Nanobody mutations against a Caldithrix DUF1902 protein

The target was the DUF1902 domain-containing protein from Caldithrix sp. RBG_13_44_9.

Target sequence: MRTLDKIVFRGYAKKEEDIWVAICIDLNIAAQGNGVKEAMDTCSEMISEYIEFVCKQYPDQLGKYIPRPAPKEFIEEYNQMMKLIIGKEESKKIPSKLWSYESENLALCGA

Starting nanobody, numbered sequentially along the chain: QVQLVESGGGLVQPGRSLRLSCAASGYTFSYASMAWYRQAPGKQRELVASIFTNGLTSYADSVKGRFTISRDNGKNTVYLQMNSLKPEDTAVYYCNVRYYDYWGQGTQVTVSS

The two are predicted to dock like this:
């Protein structure tokens, strides 16, 4: 019997000068775009490719590559954004958005 | 604006090594997945090596074990260490920001006795 569970990879997007950057803190994968949607969509494509690559090349070592956390500074930035959202405050200094990528089942490599 | 400048190419004998560099201009380098491609005369451009933002690397079968891609985010630079060079490695090597159409001008590598 097959049970479908979701695996969630957390991230955020922020504007840096004239571009948007989306960062997945659970895989340390990032992308840029001219807008928040482009940055997040490209980051999602990178995450999908990364998962497929790890599954194909390192099926016996998944825990070594997933998760693969971002440096502390990015995790702290994510946590600060989460605190502002929970307190119903918005950052007025830097446009930003929380975001996540969901896998549709726990068997990342099994389908 | 992203600008990519490759260097380190040249003429070398088979079995020798070269180290290619790609200097990127732009504060977004840390957020980029980078790749090296090559194109020999009369052939299609092929992916040689890539590196994710998280440091995981991937290689074409023809270069596995001989080539190493690496990055230095502090210097906005990606490298390709090419060991045990063969005449078949002769090509123009290009640096690329993956998922984007940002390319350098290329650097020629010629492996000949």
């Amino acid at each position: 019997m097959r049970t479908l569970d979701k695996i969630v990879f957390r991230g955020y997007a922020k504007k840096e000068e004239d571009i948007w950057v989306a960062i997945c803190i659970d895989l340390n994968i990032a992308a840029q775009g001219n807008g928040v949607k482009e940055a997040m969509d490209t980051c999602s494509e990178m995450i999908s490719e990364y998962i497929e690559f790890v599954c194909k090349q390192y099926p016996d070592q998944l825990g070594k590559y997933i998760p693969r956390p971002a440096p502390k500074e990015f995790i702290e930035e994510y946590n600060q954004m989460m605190k502002l959202i929970i307190g119903k405050e918005e950052s007025k200094k830097i446009p930003s958005k929380l975001w996540s990528y969901e896998s549709e089942n726990l068997a990342l490599c099994g389908a | 604006q992203v600008q990519l400048v490759e260097s380190g190419g040249g003429l070398v004998q088979p079995g020798r090594s070269l180290r290619l560099s790609c200097a990127a201009s732009g504060y977004t380098f840390s957020y980029a997945s980078m790749a090296w491609y090559r194109q020999a005369p009369g052939k299609q451009r092929e992916l040689v090596a890539s590196i994710f933002t998280n440091g995981l690397t991937s290689y074409a079968d023809s270069v596995k074990g001989r080539f190493t891609i690496s990055r230095d985010n502090g210097k906005n630079t990606v490298y390709l260490q090419m060991n045990s060079l063969k005449p078949e490695d002769t090509a123009v090597y290009y640096c690329n920001v993956r998922y984007y159409d940002y390319w350098g001008q290329g650097t020629q590598v010629t492996v000949s006795s």

The structures and binding effects described here, however plausible, were computed and not measured.

The first step made Y99S and Y100W in CDR3, and predicted affinity fell. The binder's Tyr99 had lain against a target helix and hydrogen-bonded to its Glu49, while Tyr100 had bonded to the backbone of target Gln32. The variant could not be placed reliably, so neither mutation could be singled out. The starting design remained the template.

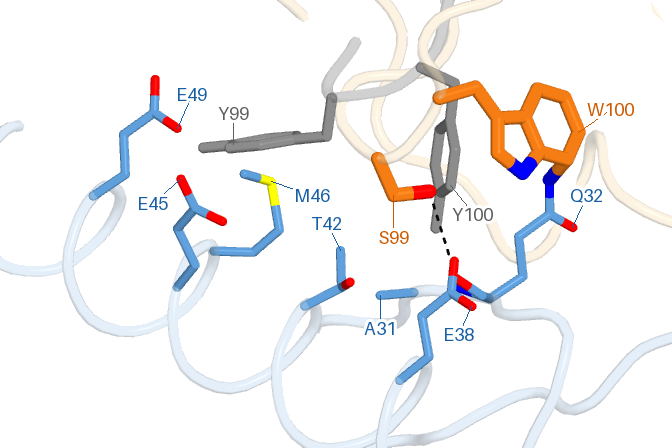
Y99S and Y100W near target Gln32, Met46 and Glu49, with old side chains gray, new ones orange and target residues blue. The close-ups each come from a single predicted structure, whose polar contacts are dashed; the description keeps to bonds found in a majority of the models.

With N54D and L56M in CDR2, predicted binding was far weaker. The binder's Asn54 had hydrogen-bonded to target Leu27, Asn28 and Arg68, and Leu56 had nestled against the target's aromatic Tyr50, Phe53 and Tyr65. No dependable binding position emerged, and both mutations were dropped.

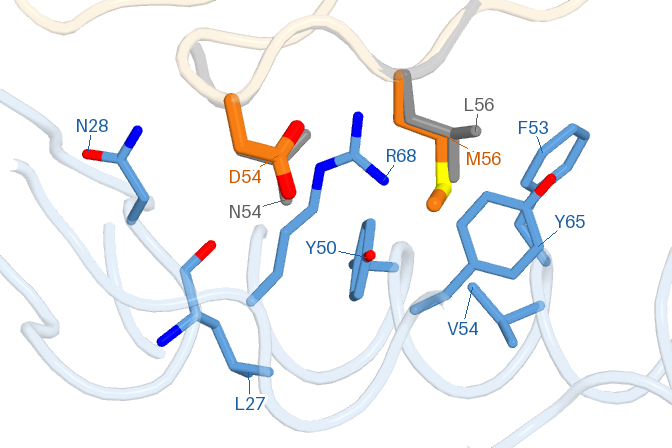
N54D and L56M, laid onto the earlier pose, near target Asn28, Tyr50 and Arg68.

Y31P in CDR1, paired with T53V in CDR2, ranked far worse. The binder's Tyr31 had bonded to target Glu16 and covered a hydrophobic patch including Val21 and Ala30, and Thr53 had bonded to the backbone of target Asn28 and Ala30. Both replacements lacked a hydroxyl, a possible cause, though the modelled complex was too uncertain to tell.

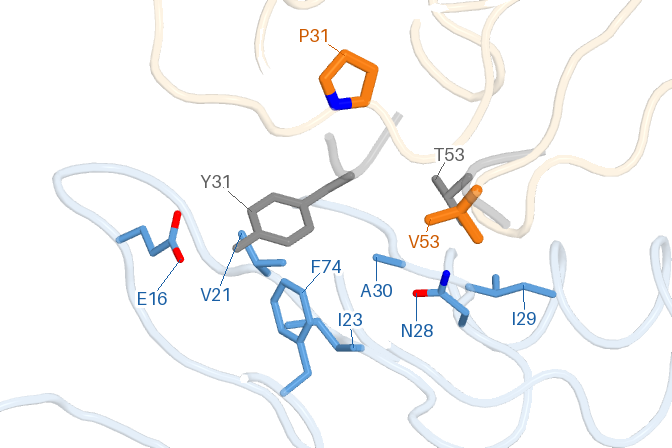
Y31P and T53V, laid onto the earlier pose, near target Glu16, Val21 and Ala30.

S58N in CDR2 was predicted to boost binding and entered the template. Like the serine, the binder's Asn58 rested on target Phe53. The larger amide may have covered more of the ring, but the contacts did not explain the gain.

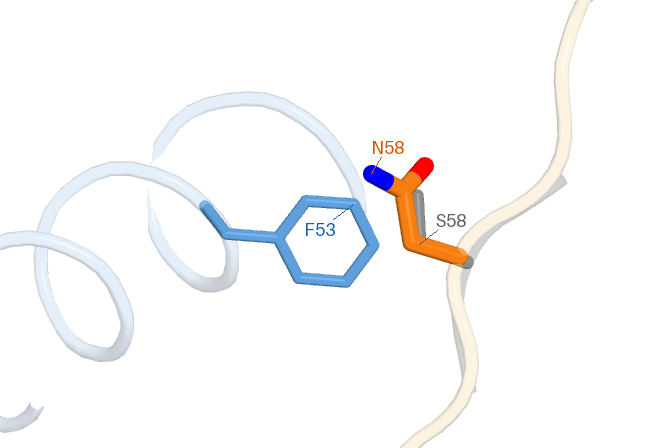
S58N beside target Phe53.

Predicted affinity fell sharply with Y31I and L56F. Isoleucine could not reproduce the binder's tyrosine bond to target Glu16, and phenylalanine may have crowded the target aromatics around Leu56. Without a trustworthy structure, both explanations stayed tentative.

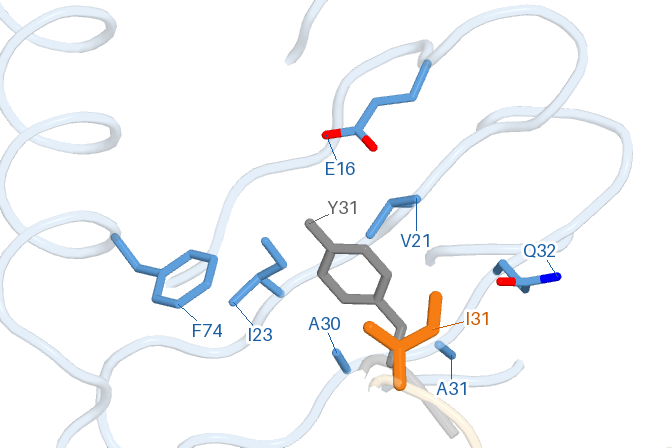
Y31I near target Glu16, Val21 and Ala30.

The next step, L56V with Y100F, ranked worse. The binder's Val56 kept leucine's aromatic partners and also touched target Arg68. Phe100 still lay on target Gln32 and Thr42 but, lacking a hydroxyl, lost the bond to the Gln32 backbone. That loss or valine's smaller size could have been responsible.

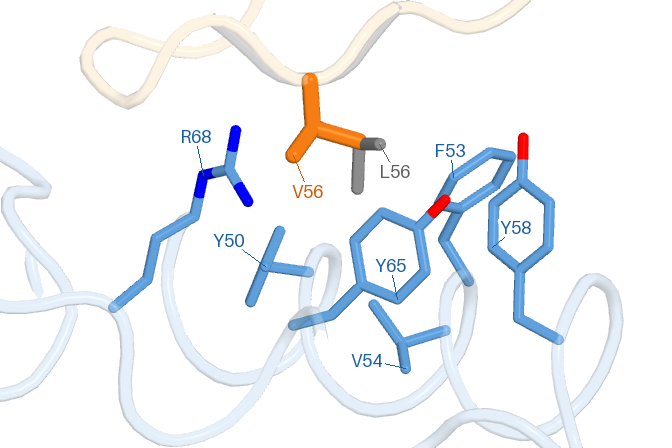
L56V among target Tyr50, Phe53, Tyr65 and Arg68.

F29L in CDR1 and Y100T in CDR3 made predicted binding stronger, and both joined the template. Binder position 29 had no lasting target contact before or after, and Thr100 only grazed target Thr42. However, the binder's Gly26, Tyr27 and Thr28 all gained hydrogen bonds with target Gln32, on which Tyr100 had previously lain. Removing that ring may have let CDR1 settle there, or Leu29 may have reshaped the loop.

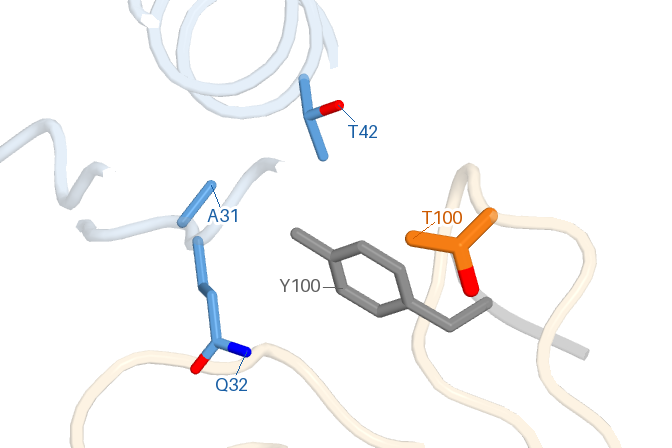
Y100T near target Gln32 and Thr42.

On its own, T53I was predicted to diminish binding greatly. The binder's Thr53 had fitted against target Asn28 and Ile29 while bonding to the Ala30 backbone. The variant found no convincing position, plausibly because a bulkier, nonpolar side chain could not satisfy the backbone groups of that strand.

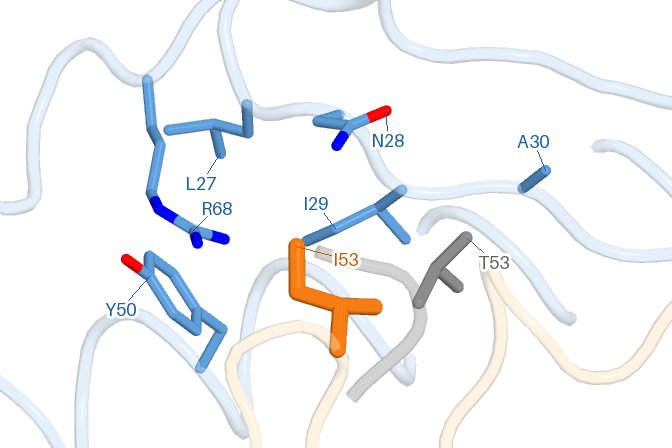
T53I near target Asn28, Ile29 and Ala30.

N54D, now tried alone, ranked far worse. The binder's Asp54 bonded to target Tyr50 but lost the bonds to Leu27, Asn28 and Arg68, while binder Tyr31 left target Glu16 and Val21. Asparagine can donate a hydrogen bond to a backbone carbonyl and charged aspartate cannot, which probably mattered more than any attraction to the arginine.

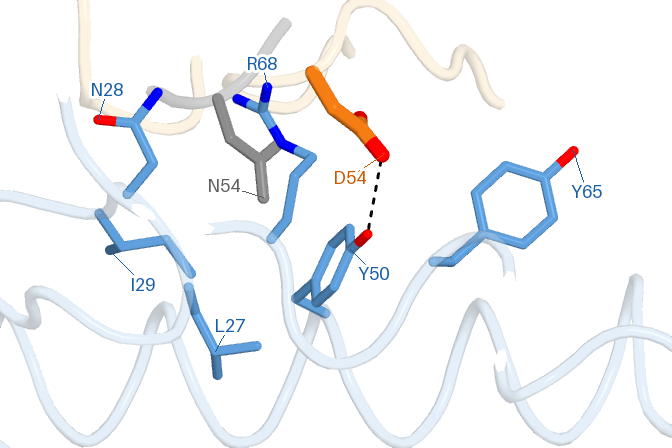
N54D near target Leu27, Asn28, Tyr50 and Arg68.

With N54I, predicted affinity fell steeply. The binder's Ile54 still touched target Tyr50 and Arg68 but made none of asparagine's hydrogen bonds, and binder Tyr31 shifted again. Together with the aspartate, this suggested that the site needed the amide's bonding pattern, beyond something to fill the space.

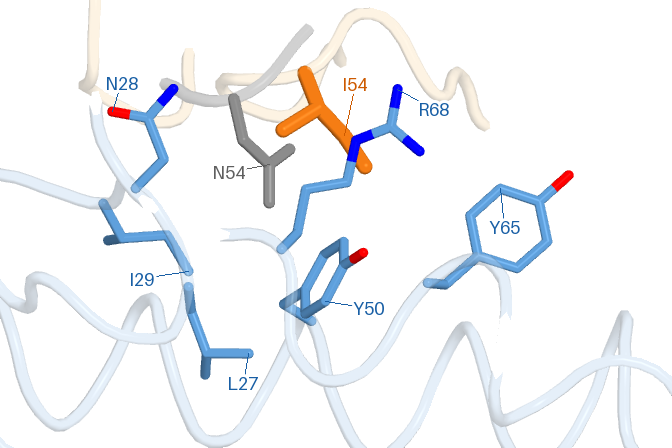
N54I near target Leu27, Asn28, Tyr50 and Arg68.

Y27L and Y31P, both in CDR1, gave weaker predicted binding. The binder's Leu27 merely brushed target Gln32, where tyrosine had packed and bonded, and neighbouring Gly26 lost its bond too. Pro31 made no stable contact, giving up target Glu16, Val21, Ala30 and a backbone pairing with Ala31. Proline has no backbone NH to offer a strand, though either mutation may have loosened the loop.

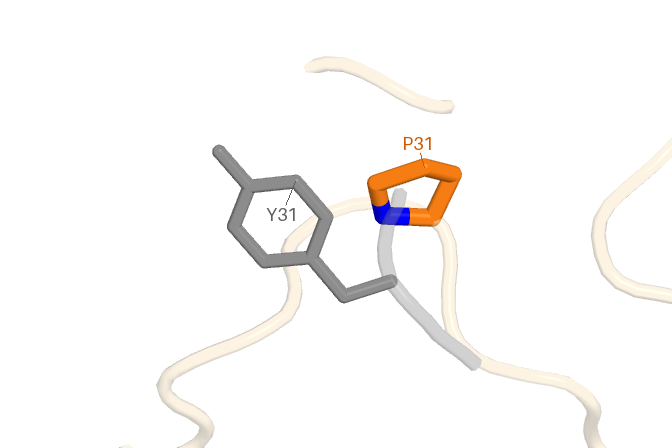
Y31P, with the old binder laid onto the new pose and no target residue close enough to draw.

A32G and S33L in CDR1 ranked better and were carried into the template. The binder's Ala32 had scarcely reached target Ala30, whereas Gly32 paired with it backbone to backbone, although binder Tyr31 lost its pairing with target Ala31. Leu33 kept serine's contact with target Met46 and extended to Glu49. Glycine perhaps allowed a closer approach to the strand while leucine covered more of the helix, but their contributions were not separated.

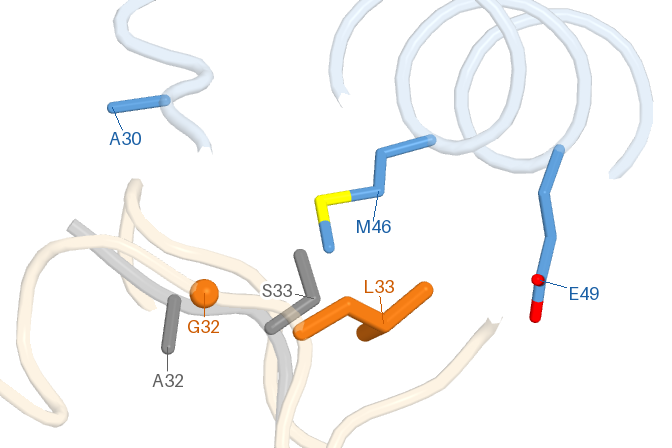
A32G and S33L near target Ala30, Met46 and Glu49.

Predicted binding was much weaker with G32Y and T53N. The binder's Asn53 kept the bond to target Ala30 but lost contact with Asn28. Tyr32 gave up glycine's backbone pairing and bonded to target Gln32, while binder residues 26 to 28 all lost their bonds there. The new ring may have displaced them.

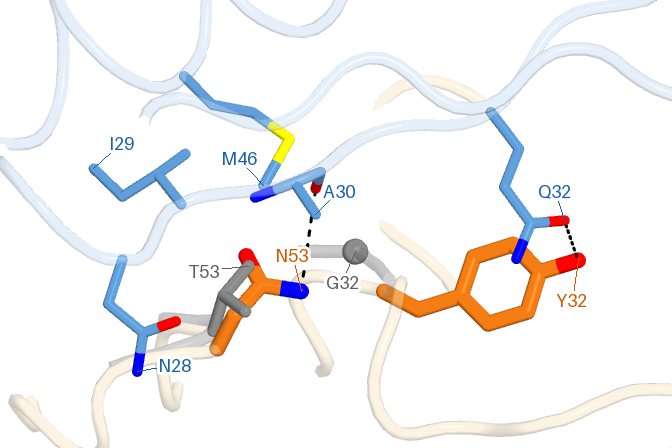
G32Y and T53N near target Asn28, Ala30 and Gln32.

R98W in CDR3 ranked far worse. The binder's Arg98 had formed a salt bridge with target Glu49, which a bulky, neutral tryptophan could not replace. Losing the charge was a likely cause, although the variant's position on the target was unresolved.

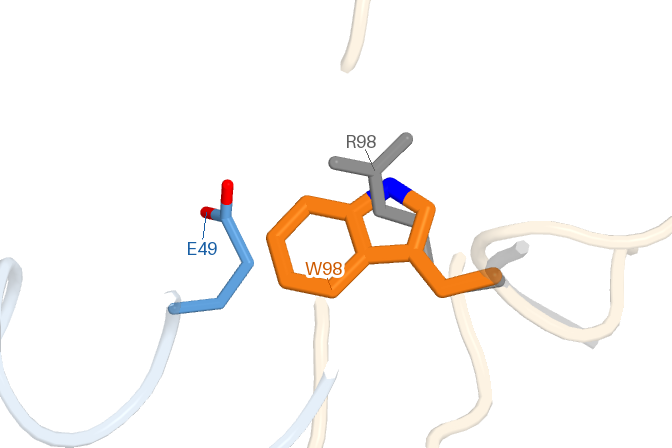
R98W beside target Glu49.

Y31L with T53S was predicted to diminish binding. The binder's Leu31 kept target Val21 but lost Ala30. Ser53 bonded to the backbone of target Asn28 and Ala30, yet lacked threonine's packing on Asn28 and Ile29. Binder Tyr27 and Gly32 also lost bonds, suggesting that the smaller pair held the strand less snugly.

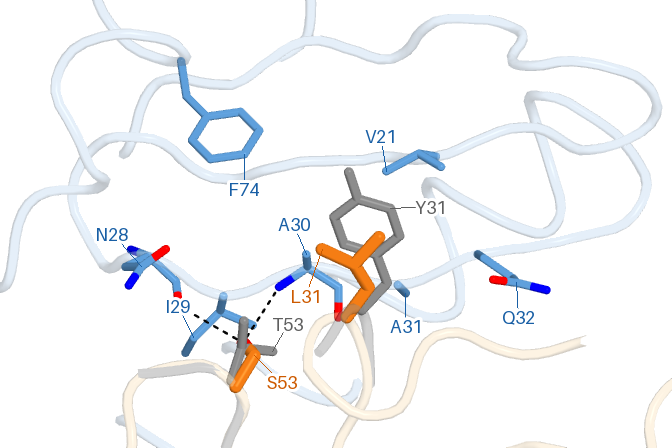
Y31L and T53S near target Val21, Asn28, Ile29 and Ala30.

Predicted affinity fell a long way with T57K in CDR2 and Y99G in CDR3. Binder position 57 hardly met target Phe53 as either residue. Gly99, however, lost tyrosine's packing on target Glu45, Met46 and Glu49 and its bond to Glu49. This made Y99G the likelier cause, though it was not tested alone.

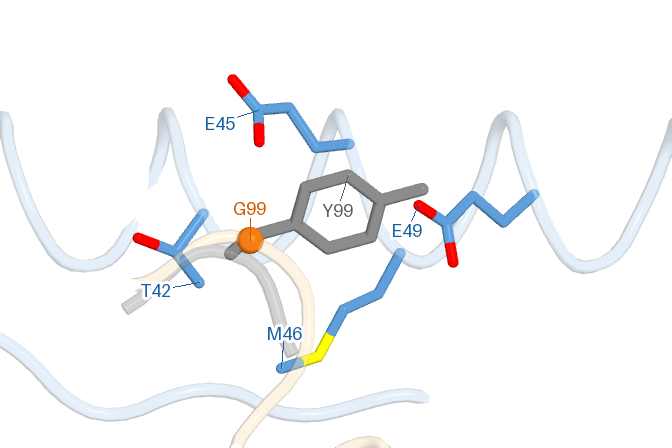
Y99G near target Glu45, Met46 and Glu49.

V97T and R98T in CDR3 ranked far worse, with no reliable complex to inspect. The binder's Val97 had only skimmed target Met46, whereas Arg98 had paired with target Glu49. As with tryptophan, the missing positive charge was a plausible explanation.

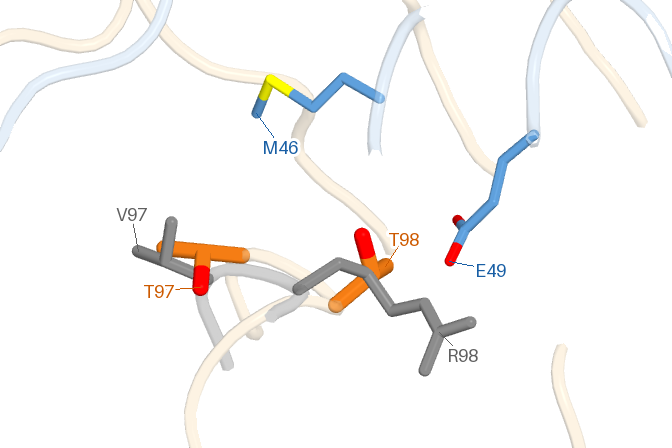
V97T and R98T near target Met46 and Glu49.

For G32D in CDR1 with S50Q in CDR2, predicted binding was weaker. The binder's Gln50 gained a hydrogen bond to target Glu49, which serine had hardly reached. But Asp32 lost the backbone pairing with target Ala30, and binder Gly26 and Tyr27 lost their bonds to target Gln32. Like tyrosine, aspartate may have been too large for position 32.

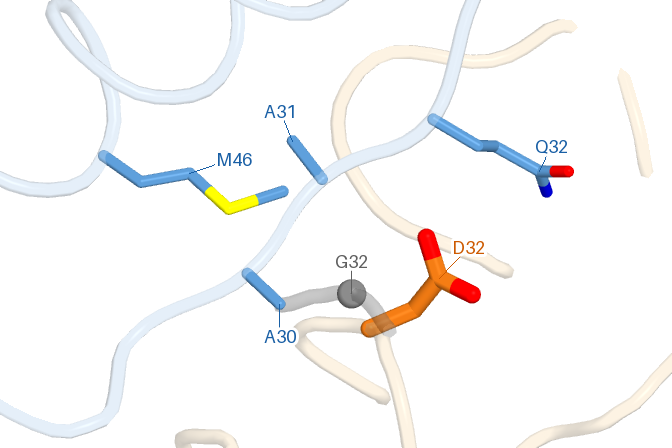
G32D near target Ala30, Ala31 and Gln32.

With Y27N alone, predicted affinity fell. The binder's Asn27 left target Gln32 and made only glancing contact with Glu16. Binder Gly26 and Gly32 lost their hydrogen bonds as well, suggesting that the tyrosine had steadied much of CDR1.

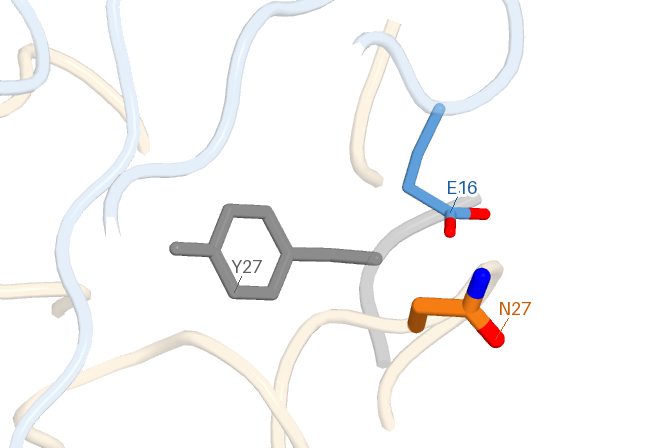
Y27N near target Glu16, with the old binder laid onto the new pose.

The best design carried F29L, A32G, S33L, S58N and Y100T. It ranked far better than the start, and its interface was predicted with confidence.

Final sequence: QVQLVESGGGLVQPGRSLRLSCAASGYTLSYGLMAWYRQAPGKQRELVASIFTNGLTNYADSVKGRFTISRDNGKNTVYLQMNSLKPEDTAVYYCNVRYTDYWGQGTQVTVSS

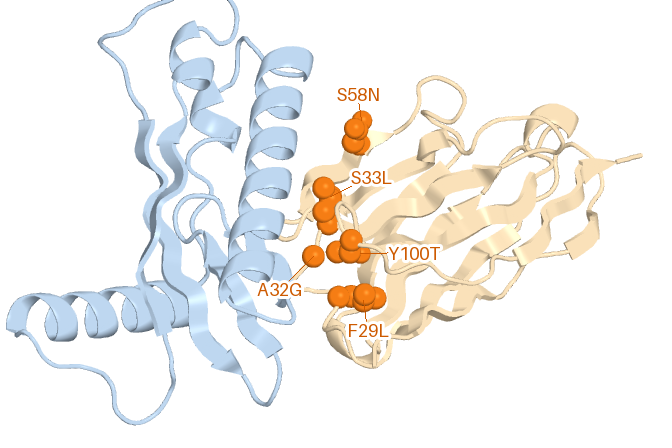
The final complex, with the target pale blue, the binder pale orange and the changed side chains as orange spheres.

The predictions favored a binder that hydrogen-bonded along the target's Leu27 to Gln32 stretch and packed against the neighbouring helix. Along that stretch, they preferred the binder's Tyr27 at target Gln32, a tiny Gly32 and a small, hydroxyl-bearing Thr53 at target Ala30, and the neutral amide of Asn54 at target Leu27 and Asn28. The binder's Tyr31 covered the hydrophobic patch at target Val21.

On the helix, they favored a positive Arg98 and an aromatic, hydrogen-bonding Tyr99 facing target Glu49, with binder Leu56 and Asn58 against target Phe53. The binder's Phe52, never varied, lay on target Tyr50. Leu33 at target Met46, Leu29 and the small Thr100 also belonged to the preferred design, though each arrived with another mutation.

The clearest changes to avoid, each tested alone, were asparagine at binder position 27, isoleucine at 53, aspartate or isoleucine at 54, and tryptophan at 98. Paired mutations also argued against bulk at 32 and against removing the rings at 31 or 99. New hydrogen bonds did not rescue the predicted affinity of variants that lost established ones along the target's strand.